The surface covered by the nanobody, on an aminopeptidase P family N-terminal domain-containing protein from Hyphomicrobiales, comprised one helical face, a second short helical segment and the neighbouring loops.

Target sequence: MTQPPPFPPPFPVDEYCSRLAALRIIMAERQINLLIVDQFEHMVYFSGYRSTAATYQALLIPLDQQPVAVIRALDAPIFAEKSWFADHVAYADNENPIKVVTETIKARGF

Starting nanobody: QVQLQESGGGLVQAGGSLRLSCAASGSTISGMPVGWYRQAPGKQRELVAHSNKSGDTLYADSVKGRFTISRDNAKNTVYLQMNSLKPEDTAVYYCNADLQGSKYKLSSYWGQGTQVTVSS

Computed backbone of the complex, before any changes:
Amino acid sequence: MTQPPPFPPPFPVDEYCSRLAALRIIMAERQINLLIVDQFEHMVYFSGYRSTAATYQALLIPLDQQPVAVIRALDAPIFAEKSWFADHVAYADNENPIKVVTETIKARGF
Amino acid sequence: QVQLQESGGGLVQAGGSLRLSCAASGSTISGMPVGWYRQAPGKQRELVAHSNKSGDTLYADSVKGRFTISRDNAKNTVYLQMNSLKPEDTAVYYCNADLQGSKYKLSSYWGQGTQVTVSS
């Protein structure tokens, strides 16, 4: 029995920076100041981090500031390993992740 | 600490050209993604041109074909050549460079901006 193939390695950081730039061009055209990315495949595309958690996680992508992720604390080490950007807010299992998102938006000035 | 200083802005008539420069100090730009943003009065700052570390470029549709981002690594300088200028291009233009010092930290550096005014 073969093991399933490993999760594909992330692309070079330069590729993710280009994906972010392309996204920001579209965001500006649509007058979107902040994009909240919370679908697993979209999170992989923009960060390199594939979430397998059942709990809510998201990337917060502002038009002209560094992205930040809202990540379950138990998954934060995997996020840090797989994502090209490091900034994140980790939440404990007894916290409401939606509230953490809104507090992070306010604290970062998004 | 990286510092970015834009220059080359000014008043130009529609159809004219300007070349913006962004001189960097404190680190080299050769290893950084770089970009030009602009902010018109009452609007959000928006990306208009981007060059990744490998030299691939992206442009907003509103400037594609008219604006060209480039860099001169020997002079540690990023350029924006702006041709066929329109009144809609009137804005403060900012250069930006992203330095990734480690996997856990990305630092963005911004210039103070240079005004471009395109009269009709």
């Amino acid at each position: 029995m073969t093991q399933p193939p490993p999760f594909p390695p992330p692309f070079p950081v330069d590729e993710y920076c280009s994906r972010l730039a392309a996204l920001r061009i579209i965001m500006a055209e649509r007058q979107i100041n902040l994009l909240i990315v919370d679908q697993f495949e979209h999170m992989v595309y923009f960060s390199g981090y594939r979430s397998t958690a059942a709990t809510y996680q998201a990337l917060l992508i502002p038009l002209d500031q560094q992205p930040v992720a809202v990540i379950r604390a138990l998954d934060a080490p995997i996020f840090a390993e797989k994502s090209w950007f490091a900034d994140h807010v980790a939440y404990a299992d007894n916290e409401n992740p939606i509230k953490v998102v809104t507090e992070t938006i306010k604290a970062r000035g998004f | 600490q990286v510092q970015l200083q834009e220059s080359g802005g000014g008043l130009v008539q529609a159809g004219g050209s300007l070349r913006l420069s962004c001189a960097a100090s404190g680190s080299t730009i050769s290893g950084m993604p770089v970009g030009w943003y602009r902010q018109a009065p009452g609007k959000q700052r928006e990306l208009v041109a981007h060059s990744n570390k490998s030299g691939d470029t992206l442009y907003a549709d509103s400037v594609k074909g008219r604006f060209t981002i480039s860099r001169d690594n020997a002079k540690n300088t990023v350029y924006l050549q702006m041709n066929s200028l329109k009144p809609e291009d009137t804005a403060v233009y900012y250069c930006n460079a992203d330095l990734q010092g480690s996997k856990y930290k990305l630092s963005s550096y911004w210039g103070q901006g240079t005004q471009v005014t395109v009269s009709s």

All structures were computed, and each effect on binding was judged from a model's assessment of the predicted interface, without measurement. Numbering is sequential along each chain, rather than by an antibody scheme. Replaced residues belong to the binder, and the residues they contact belong to the target.

The first variant changed proline 33 to serine in CDR1 and glutamine 100 to glutamate in CDR3, where the original residues rested on Cys17 and Val13, respectively. It ranked better and became the incumbent, the design to which later replacements were applied. Both contacts persisted, and binder Lys105 gained hydrogen bonds to the backbone of Ala80 and Ser83. These may have outweighed bonds lost elsewhere, although neither replacement could be credited alone.

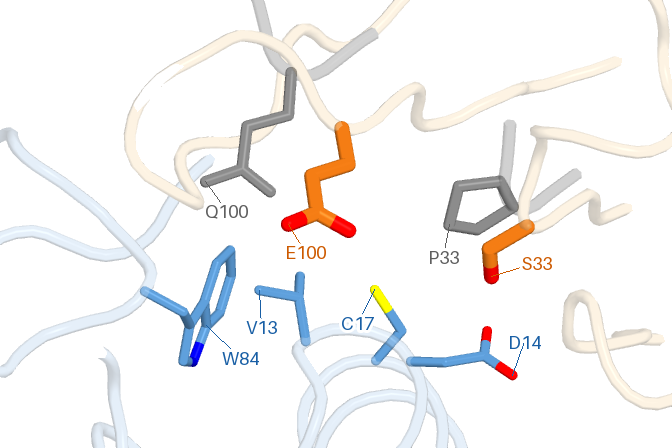
Proline 33 to serine and glutamine 100 to glutamate near Val13, Asp14 and Cys17, with old side chains gray, new ones orange and target residues blue. Only one of the repeated predictions is pictured each time, with dashes for its possible hydrogen bonds; the description keeps to bonds found in a majority of the models.

Lysine 105 to glycine was then paired with serine 108 to valine, both in CDR3. The lysine bonded to the Ala80 and Ser83 backbone, while the serine grazed Gln66. Predicted binding was far weaker. Valine packed against Gln66, but glycine made no lasting contact, suggesting that the lysine's bonds had been a useful anchor.

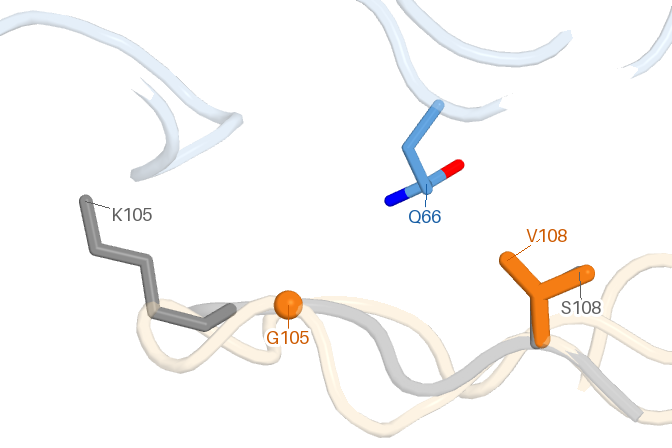
Lysine 105 to glycine and serine 108 to valine, with target Gln66.

Methionine 32 to valine altered a CDR1 residue with no steady target contact. The modelled interface deteriorated. Valine made no such contact either, but binder Ser54 lost its backbone bond to Asp14 and binder Glu100 left Val13, so the effect was probably indirect, through loop shape.

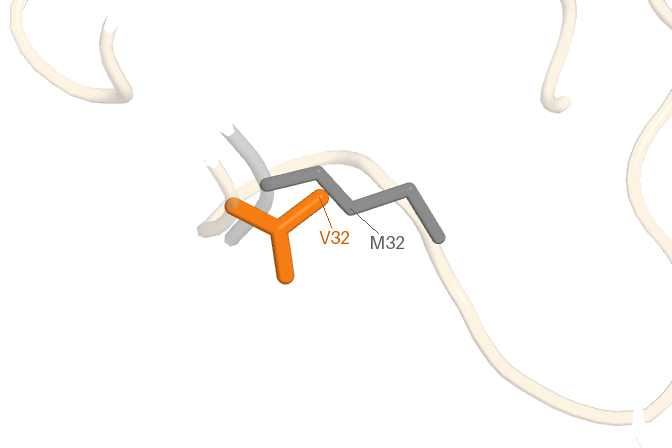
Methionine 32 to valine, with no target residue near enough to draw.

The next variant combined lysine 53 to serine in CDR2 with aspartate 98 to tryptophan and tyrosine 104 to glycine in CDR3. The lysine held Asp14 through packing and a backbone bond, the aspartate scarcely reached Cys17, and the tyrosine lay against Pro8 and Val13. Predicted affinity increased, and all three were carried forward. Serine added a hydrogen bond to Asp14, glycine gave up the tyrosine's contacts, and tryptophan spanned Cys17, Leu20, Gln66, Pro67 and Trp84. Covering this largely nonpolar patch with a broad ring was a plausible, though not isolated, source of the gain.

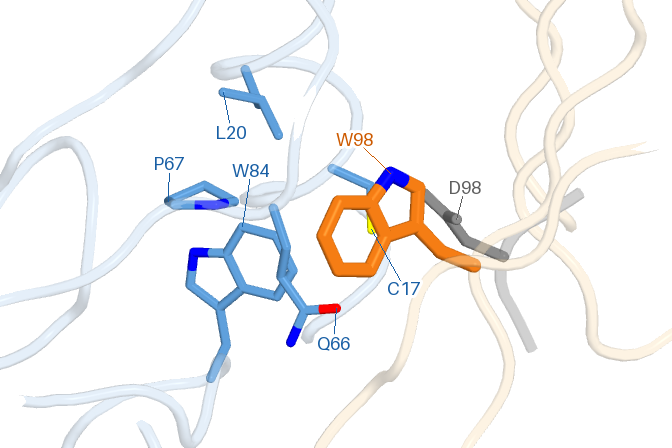
Aspartate 98 to tryptophan among Cys17, Leu20, Gln66, Pro67 and Trp84.

Asparagine 52 to aspartate affected a CDR2 residue that touched Asp14 and hydrogen-bonded to Ser18. The ranking was essentially unchanged, and the incumbent stayed. The new carboxylate sat near the like charge of Asp14, and binder Ser54 lost its bonds there, but a new bond from binder Ser33 to Asp14 may have compensated.

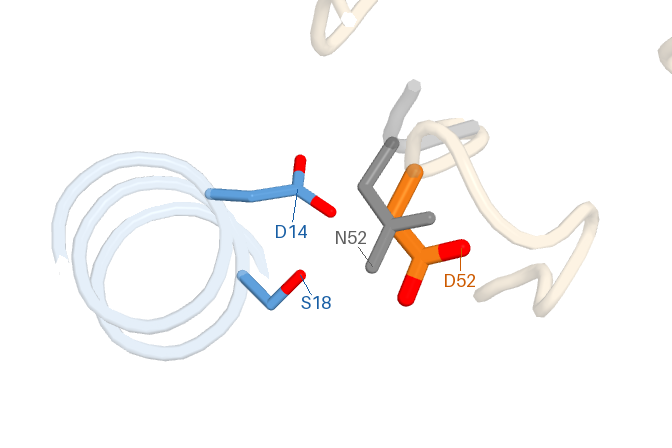
Asparagine 52 to aspartate beside Asp14 and Ser18.

Three CDR2 replacements followed: histidine 50 to methionine, serine 53 to arginine and serine 54 to leucine. The histidine packed on Ala21, and both serines hydrogen-bonded to Asp14. Together they were predicted to destabilize the complex. Methionine reached Ser18 as well as Ala21, arginine formed a salt bridge with Asp14, and leucine lay against that aspartate. The salt bridge and added packing apparently did not repay the loss of the serines' bonds.

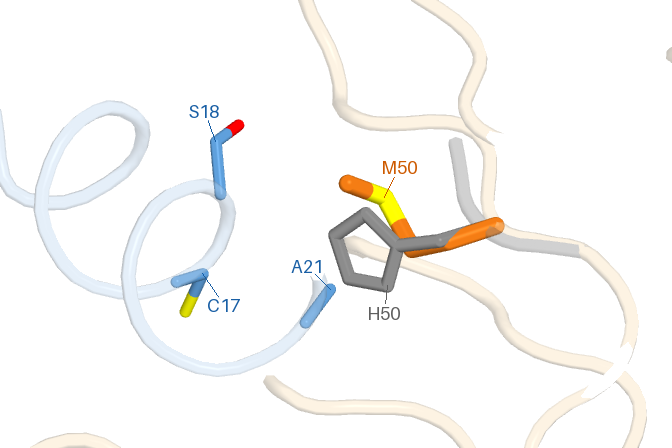
Histidine 50 to methionine with Cys17, Ser18 and Ala21.

Serine 33 to arginine, tryptophan 98 to tyrosine and serine 108 to asparagine were introduced together. The serines met Cys17 and, faintly, Gln66, while the tryptophan covered the patch between Cys17 and Trp84. This variant ranked far worse and could not be placed reliably on the target. Crowding at either serine site or poorer coverage by the smaller ring could have been responsible.

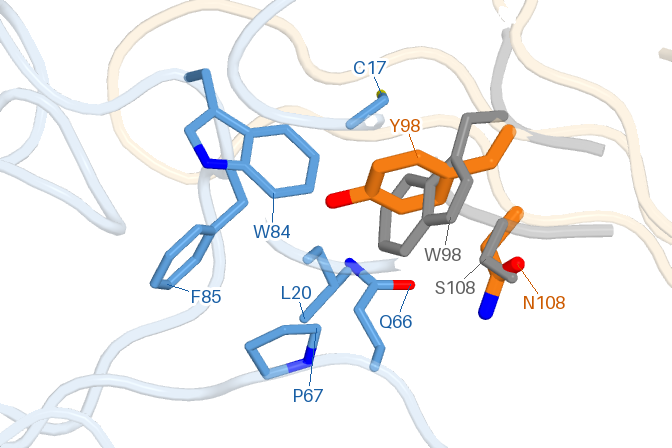
Tryptophan 98 to tyrosine and serine 108 to asparagine, overlaid on the earlier pose near Cys17, Gln66 and Trp84.

Another variant changed serine 33 to leucine, serine 54 to asparagine and lysine 105 to phenylalanine. These residues had, respectively, touched Cys17, bonded to Asp14, and bonded to the backbone of Ala80, Glu81 and Ser83. Predicted affinity decreased sharply. Leucine packed on Asp14 and Cys17, asparagine hardly reached Asp14, and phenylalanine lay across Ala80, Trp84, Phe85 and Ala86. An aromatic ring cannot donate hydrogen bonds to backbone carbonyls as lysine does, which probably contributed.

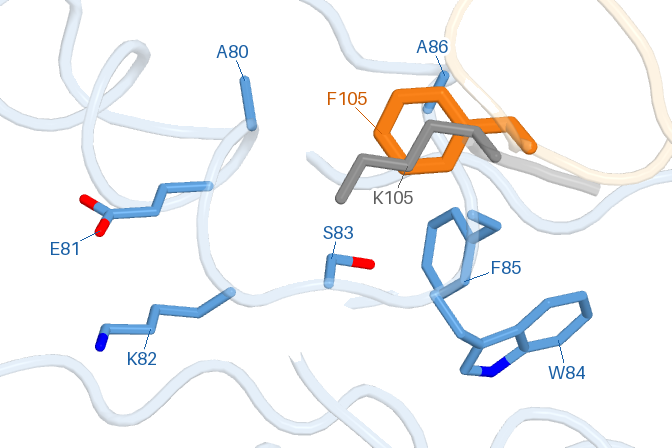
Lysine 105 to phenylalanine beside the target segment from Ala80 to Ala86.

Leucine 106 to glycine removed a CDR3 side chain that packed on Val13 and Trp84, at a position sharing a backbone-to-backbone hydrogen bond with Trp84. The modelled interface improved, making this the incumbent. The backbone bond survived, binder Glu100 engaged Val13 through packing and a bond to its backbone, and binder Lys105 settled against Trp84, although binder Ser54 released Asp14. Removing bulk seemingly let the loop fit more closely.

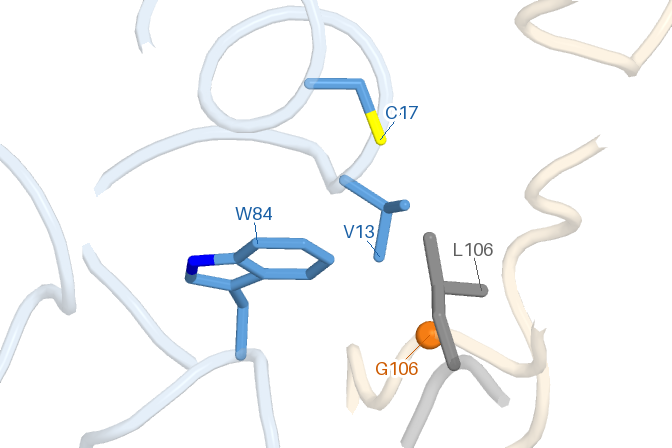
Leucine 106 to glycine near Val13, Cys17 and Trp84.

Tryptophan 98 to histidine was combined with lysine 103 to methionine in CDR3. The tryptophan then contacted Cys17, Gln66 and Trp84, and the lysine rested on Pro6. Binding was predicted to be much weaker, with no dependable pose. As with tyrosine, a smaller ring may have left the patch underfilled, but the methionine could not be excluded as a cause.

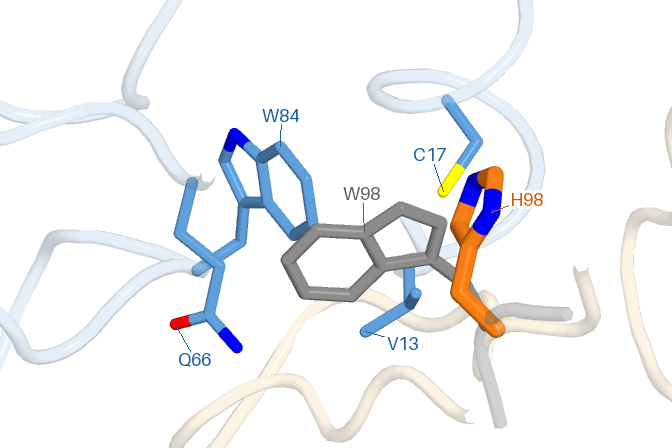
Tryptophan 98 to histidine, overlaid on the earlier pose with Val13, Cys17, Gln66 and Trp84.

Asparagine 52 to isoleucine came with glutamate 100 to aspartate and glycine 106 to leucine. The asparagine touched Asp14, the glutamate held Val13, and the glycine bonded to the Trp84 backbone. The combination ranked worse. Isoleucine packed on Asp14 and Ser18, the shorter aspartate lost Val13, and leucine again packed on Val13 and Trp84, now without the backbone bond. This agreed with the earlier preference for glycine, though the other replacements may have contributed.

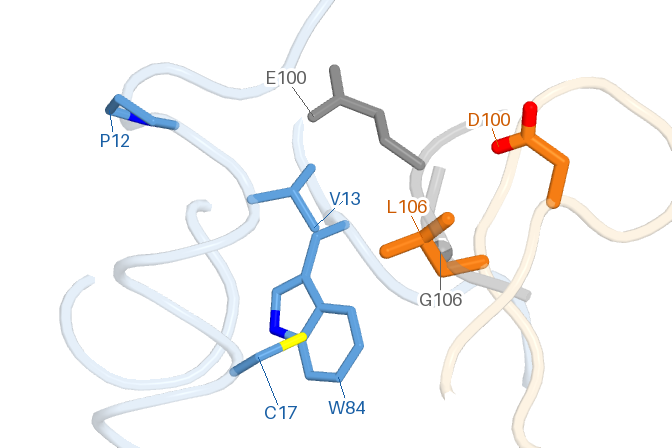
Glycine 106 to leucine and glutamate 100 to aspartate near Pro12, Val13, Cys17 and Trp84.

Asparagine 52 to glycine deleted the side chain lying against Asp14. Predicted affinity hardly moved, and the asparagine was retained. Glycine only brushed Asp14, while binder Ser54 bonded to it and binder Asp56 bonded to Ser18, despite nearing the negative charge of Asp14. Neighbours again appeared able to compensate at this position.

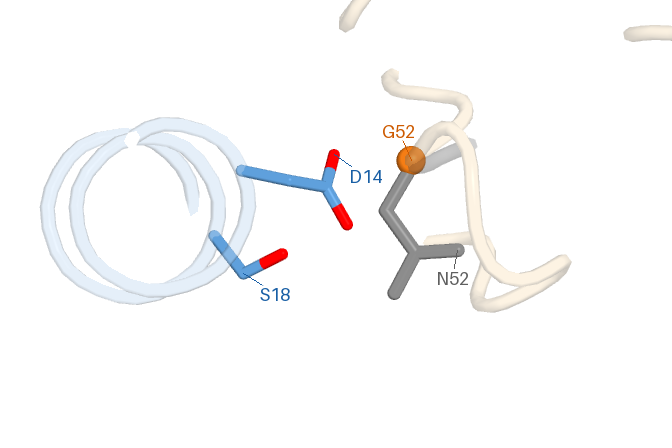
Asparagine 52 to glycine beside Asp14 and Ser18.

Leucine 58 to tyrosine in CDR2 was paired with serine 108 to arginine. The leucine lay over Ala21 and Ala22, and the serine against Gln66. The modelled interface deteriorated severely, leaving no trustworthy pose. Either larger side chain might have been difficult to accommodate, and arginine might also have been repelled by nearby target Arg24.

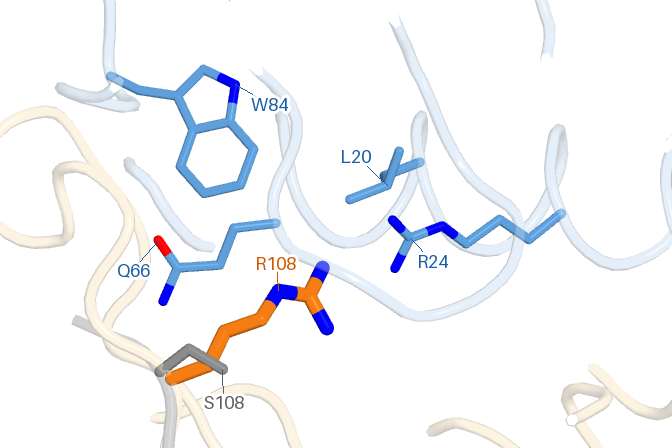
Serine 108 to arginine, overlaid on the earlier pose with Leu20, Arg24, Gln66 and Trp84.

Serine 33 to glycine accompanied lysine 105 to arginine. The serine bonded to Asp14 and touched Cys17, while the lysine bonded to the backbone of Ala80, Glu81 and Ser83. Predicted binding was weaker. Glycine kept only a glancing contact with Asp14, arginine bonded to the Phe85 backbone in place of Glu81, and binder Glu100 lost its bond to Val13. Both the missing hydroxyl and the altered bonding geometry were possible causes.

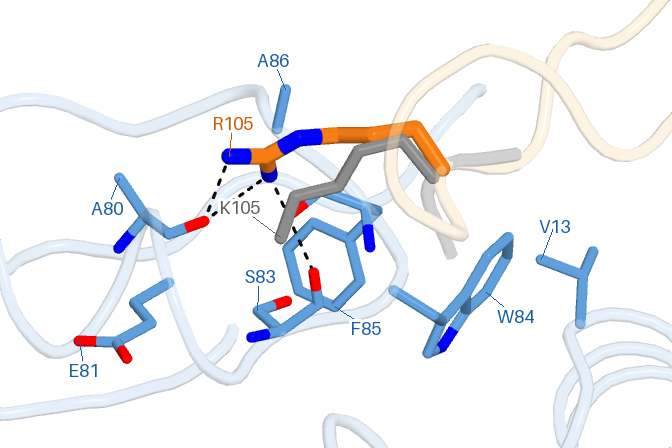
Lysine 105 to arginine with Ala80, Glu81, Ser83, Trp84 and Phe85.

A further variant carried serine 33 to threonine, tyrosine 59 to threonine in CDR2 and glycine 104 to serine. The serine engaged Asp14 and Cys17, the tyrosine skimmed Ile25, and the glycine lightly touched Pro9, Val13 and Trp84. It ranked far below the incumbent, with its placement uncertain. The earlier contacts did not explain so large a decline.

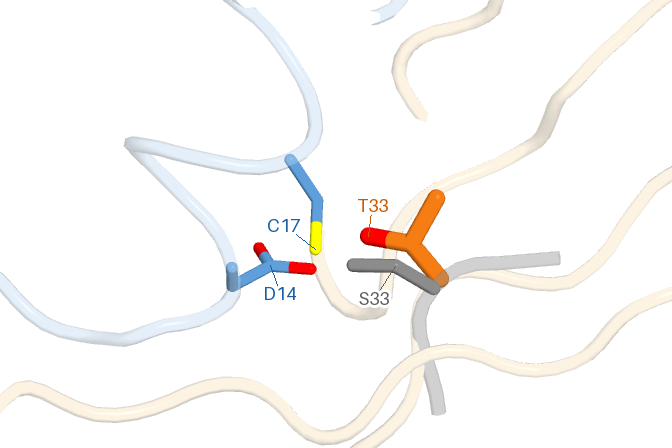
Serine 33 to threonine, overlaid on the earlier pose with Asp14 and Cys17.

Serine 53 to aspartate, glycine 106 to asparagine and serine 108 to arginine altered residues that contacted Asp14, Trp84 and Gln66, respectively. They were predicted to destabilize the complex greatly, and no reliable pose emerged. Charge repulsion at Asp14 and crowding beside Trp84 or Gln66 were all plausible but could not be separated.

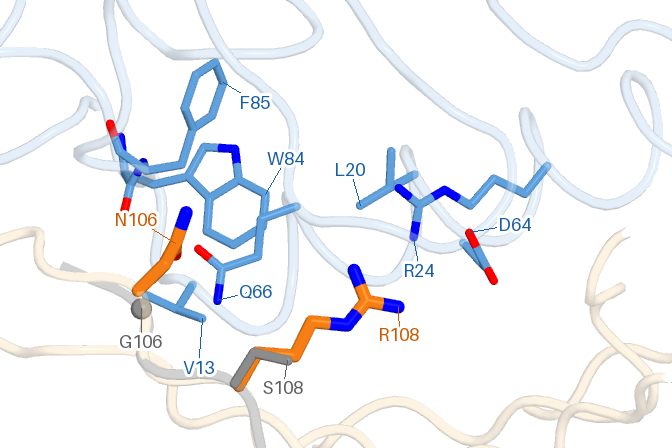
Glycine 106 to asparagine and serine 108 to arginine, overlaid on the earlier pose near Val13, Arg24, Gln66 and Trp84.

Lysine 103 to proline and glycine 104 to serine changed adjacent CDR3 residues, the first resting on Pro6 and the second skirting Pro9, Val13 and Trp84. Predicted affinity decreased. Proline lost Pro6, serine only grazed Ala86, and the bonds from binder Glu100 to Val13 and binder Gly106 to Trp84 disappeared. A stiffer loop may have been unable to maintain them.

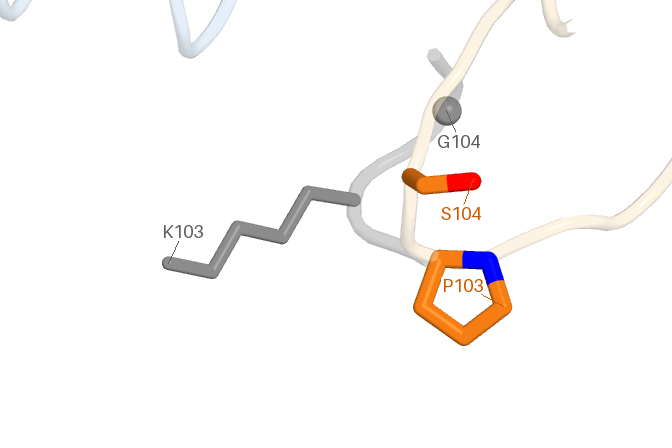
Lysine 103 to proline and glycine 104 to serine, with no target residue near enough to draw.

The best design overall was therefore the variant that introduced Gly106, which also carried Ser33, Ser53, Trp98, Glu100 and Gly104. It ranked far better than the starting nanobody, and its interface was predicted with confidence.

Final design: QVQLQESGGGLVQAGGSLRLSCAASGSTISGMSVGWYRQAPGKQRELVAHSNSSGDTLYADSVKGRFTISRDNAKNTVYLQMNSLKPEDTAVYYCNAWLEGSKGKGSSYWGQGTQVTVSS

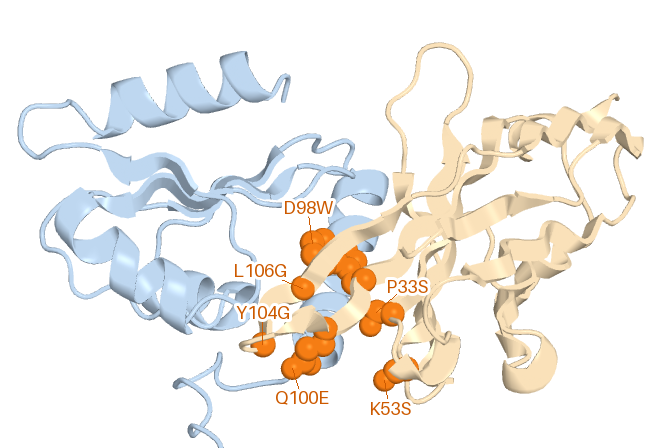
The final complex, with the target pale blue, the binder pale orange and side chains differing from the start as orange spheres.

On this target, the predictions favored small hydrogen-bond donors at binder positions 33 and 53 facing Asp14, and tryptophan at 98 spanning Cys17, Gln66 and Trp84. They also favored glutamate at 100 reaching Val13, lysine at 105 bonding to the backbone of Ala80, Glu81 and Ser83, and glycine at 106 beside Trp84. Of these, only the last preference was isolated by a single replacement. Binder Leu47 and Leu58 provided nonpolar cover around Ala21, and binder Arg45 formed a salt bridge with Asp64, while position 52 tolerated aspartate or glycine. The predictions disfavored valine at 32 and, always in combination with other replacements, smaller rings at 98, side chains larger than serine at 33 or 108, and changes that restricted the loop at 103 and 104.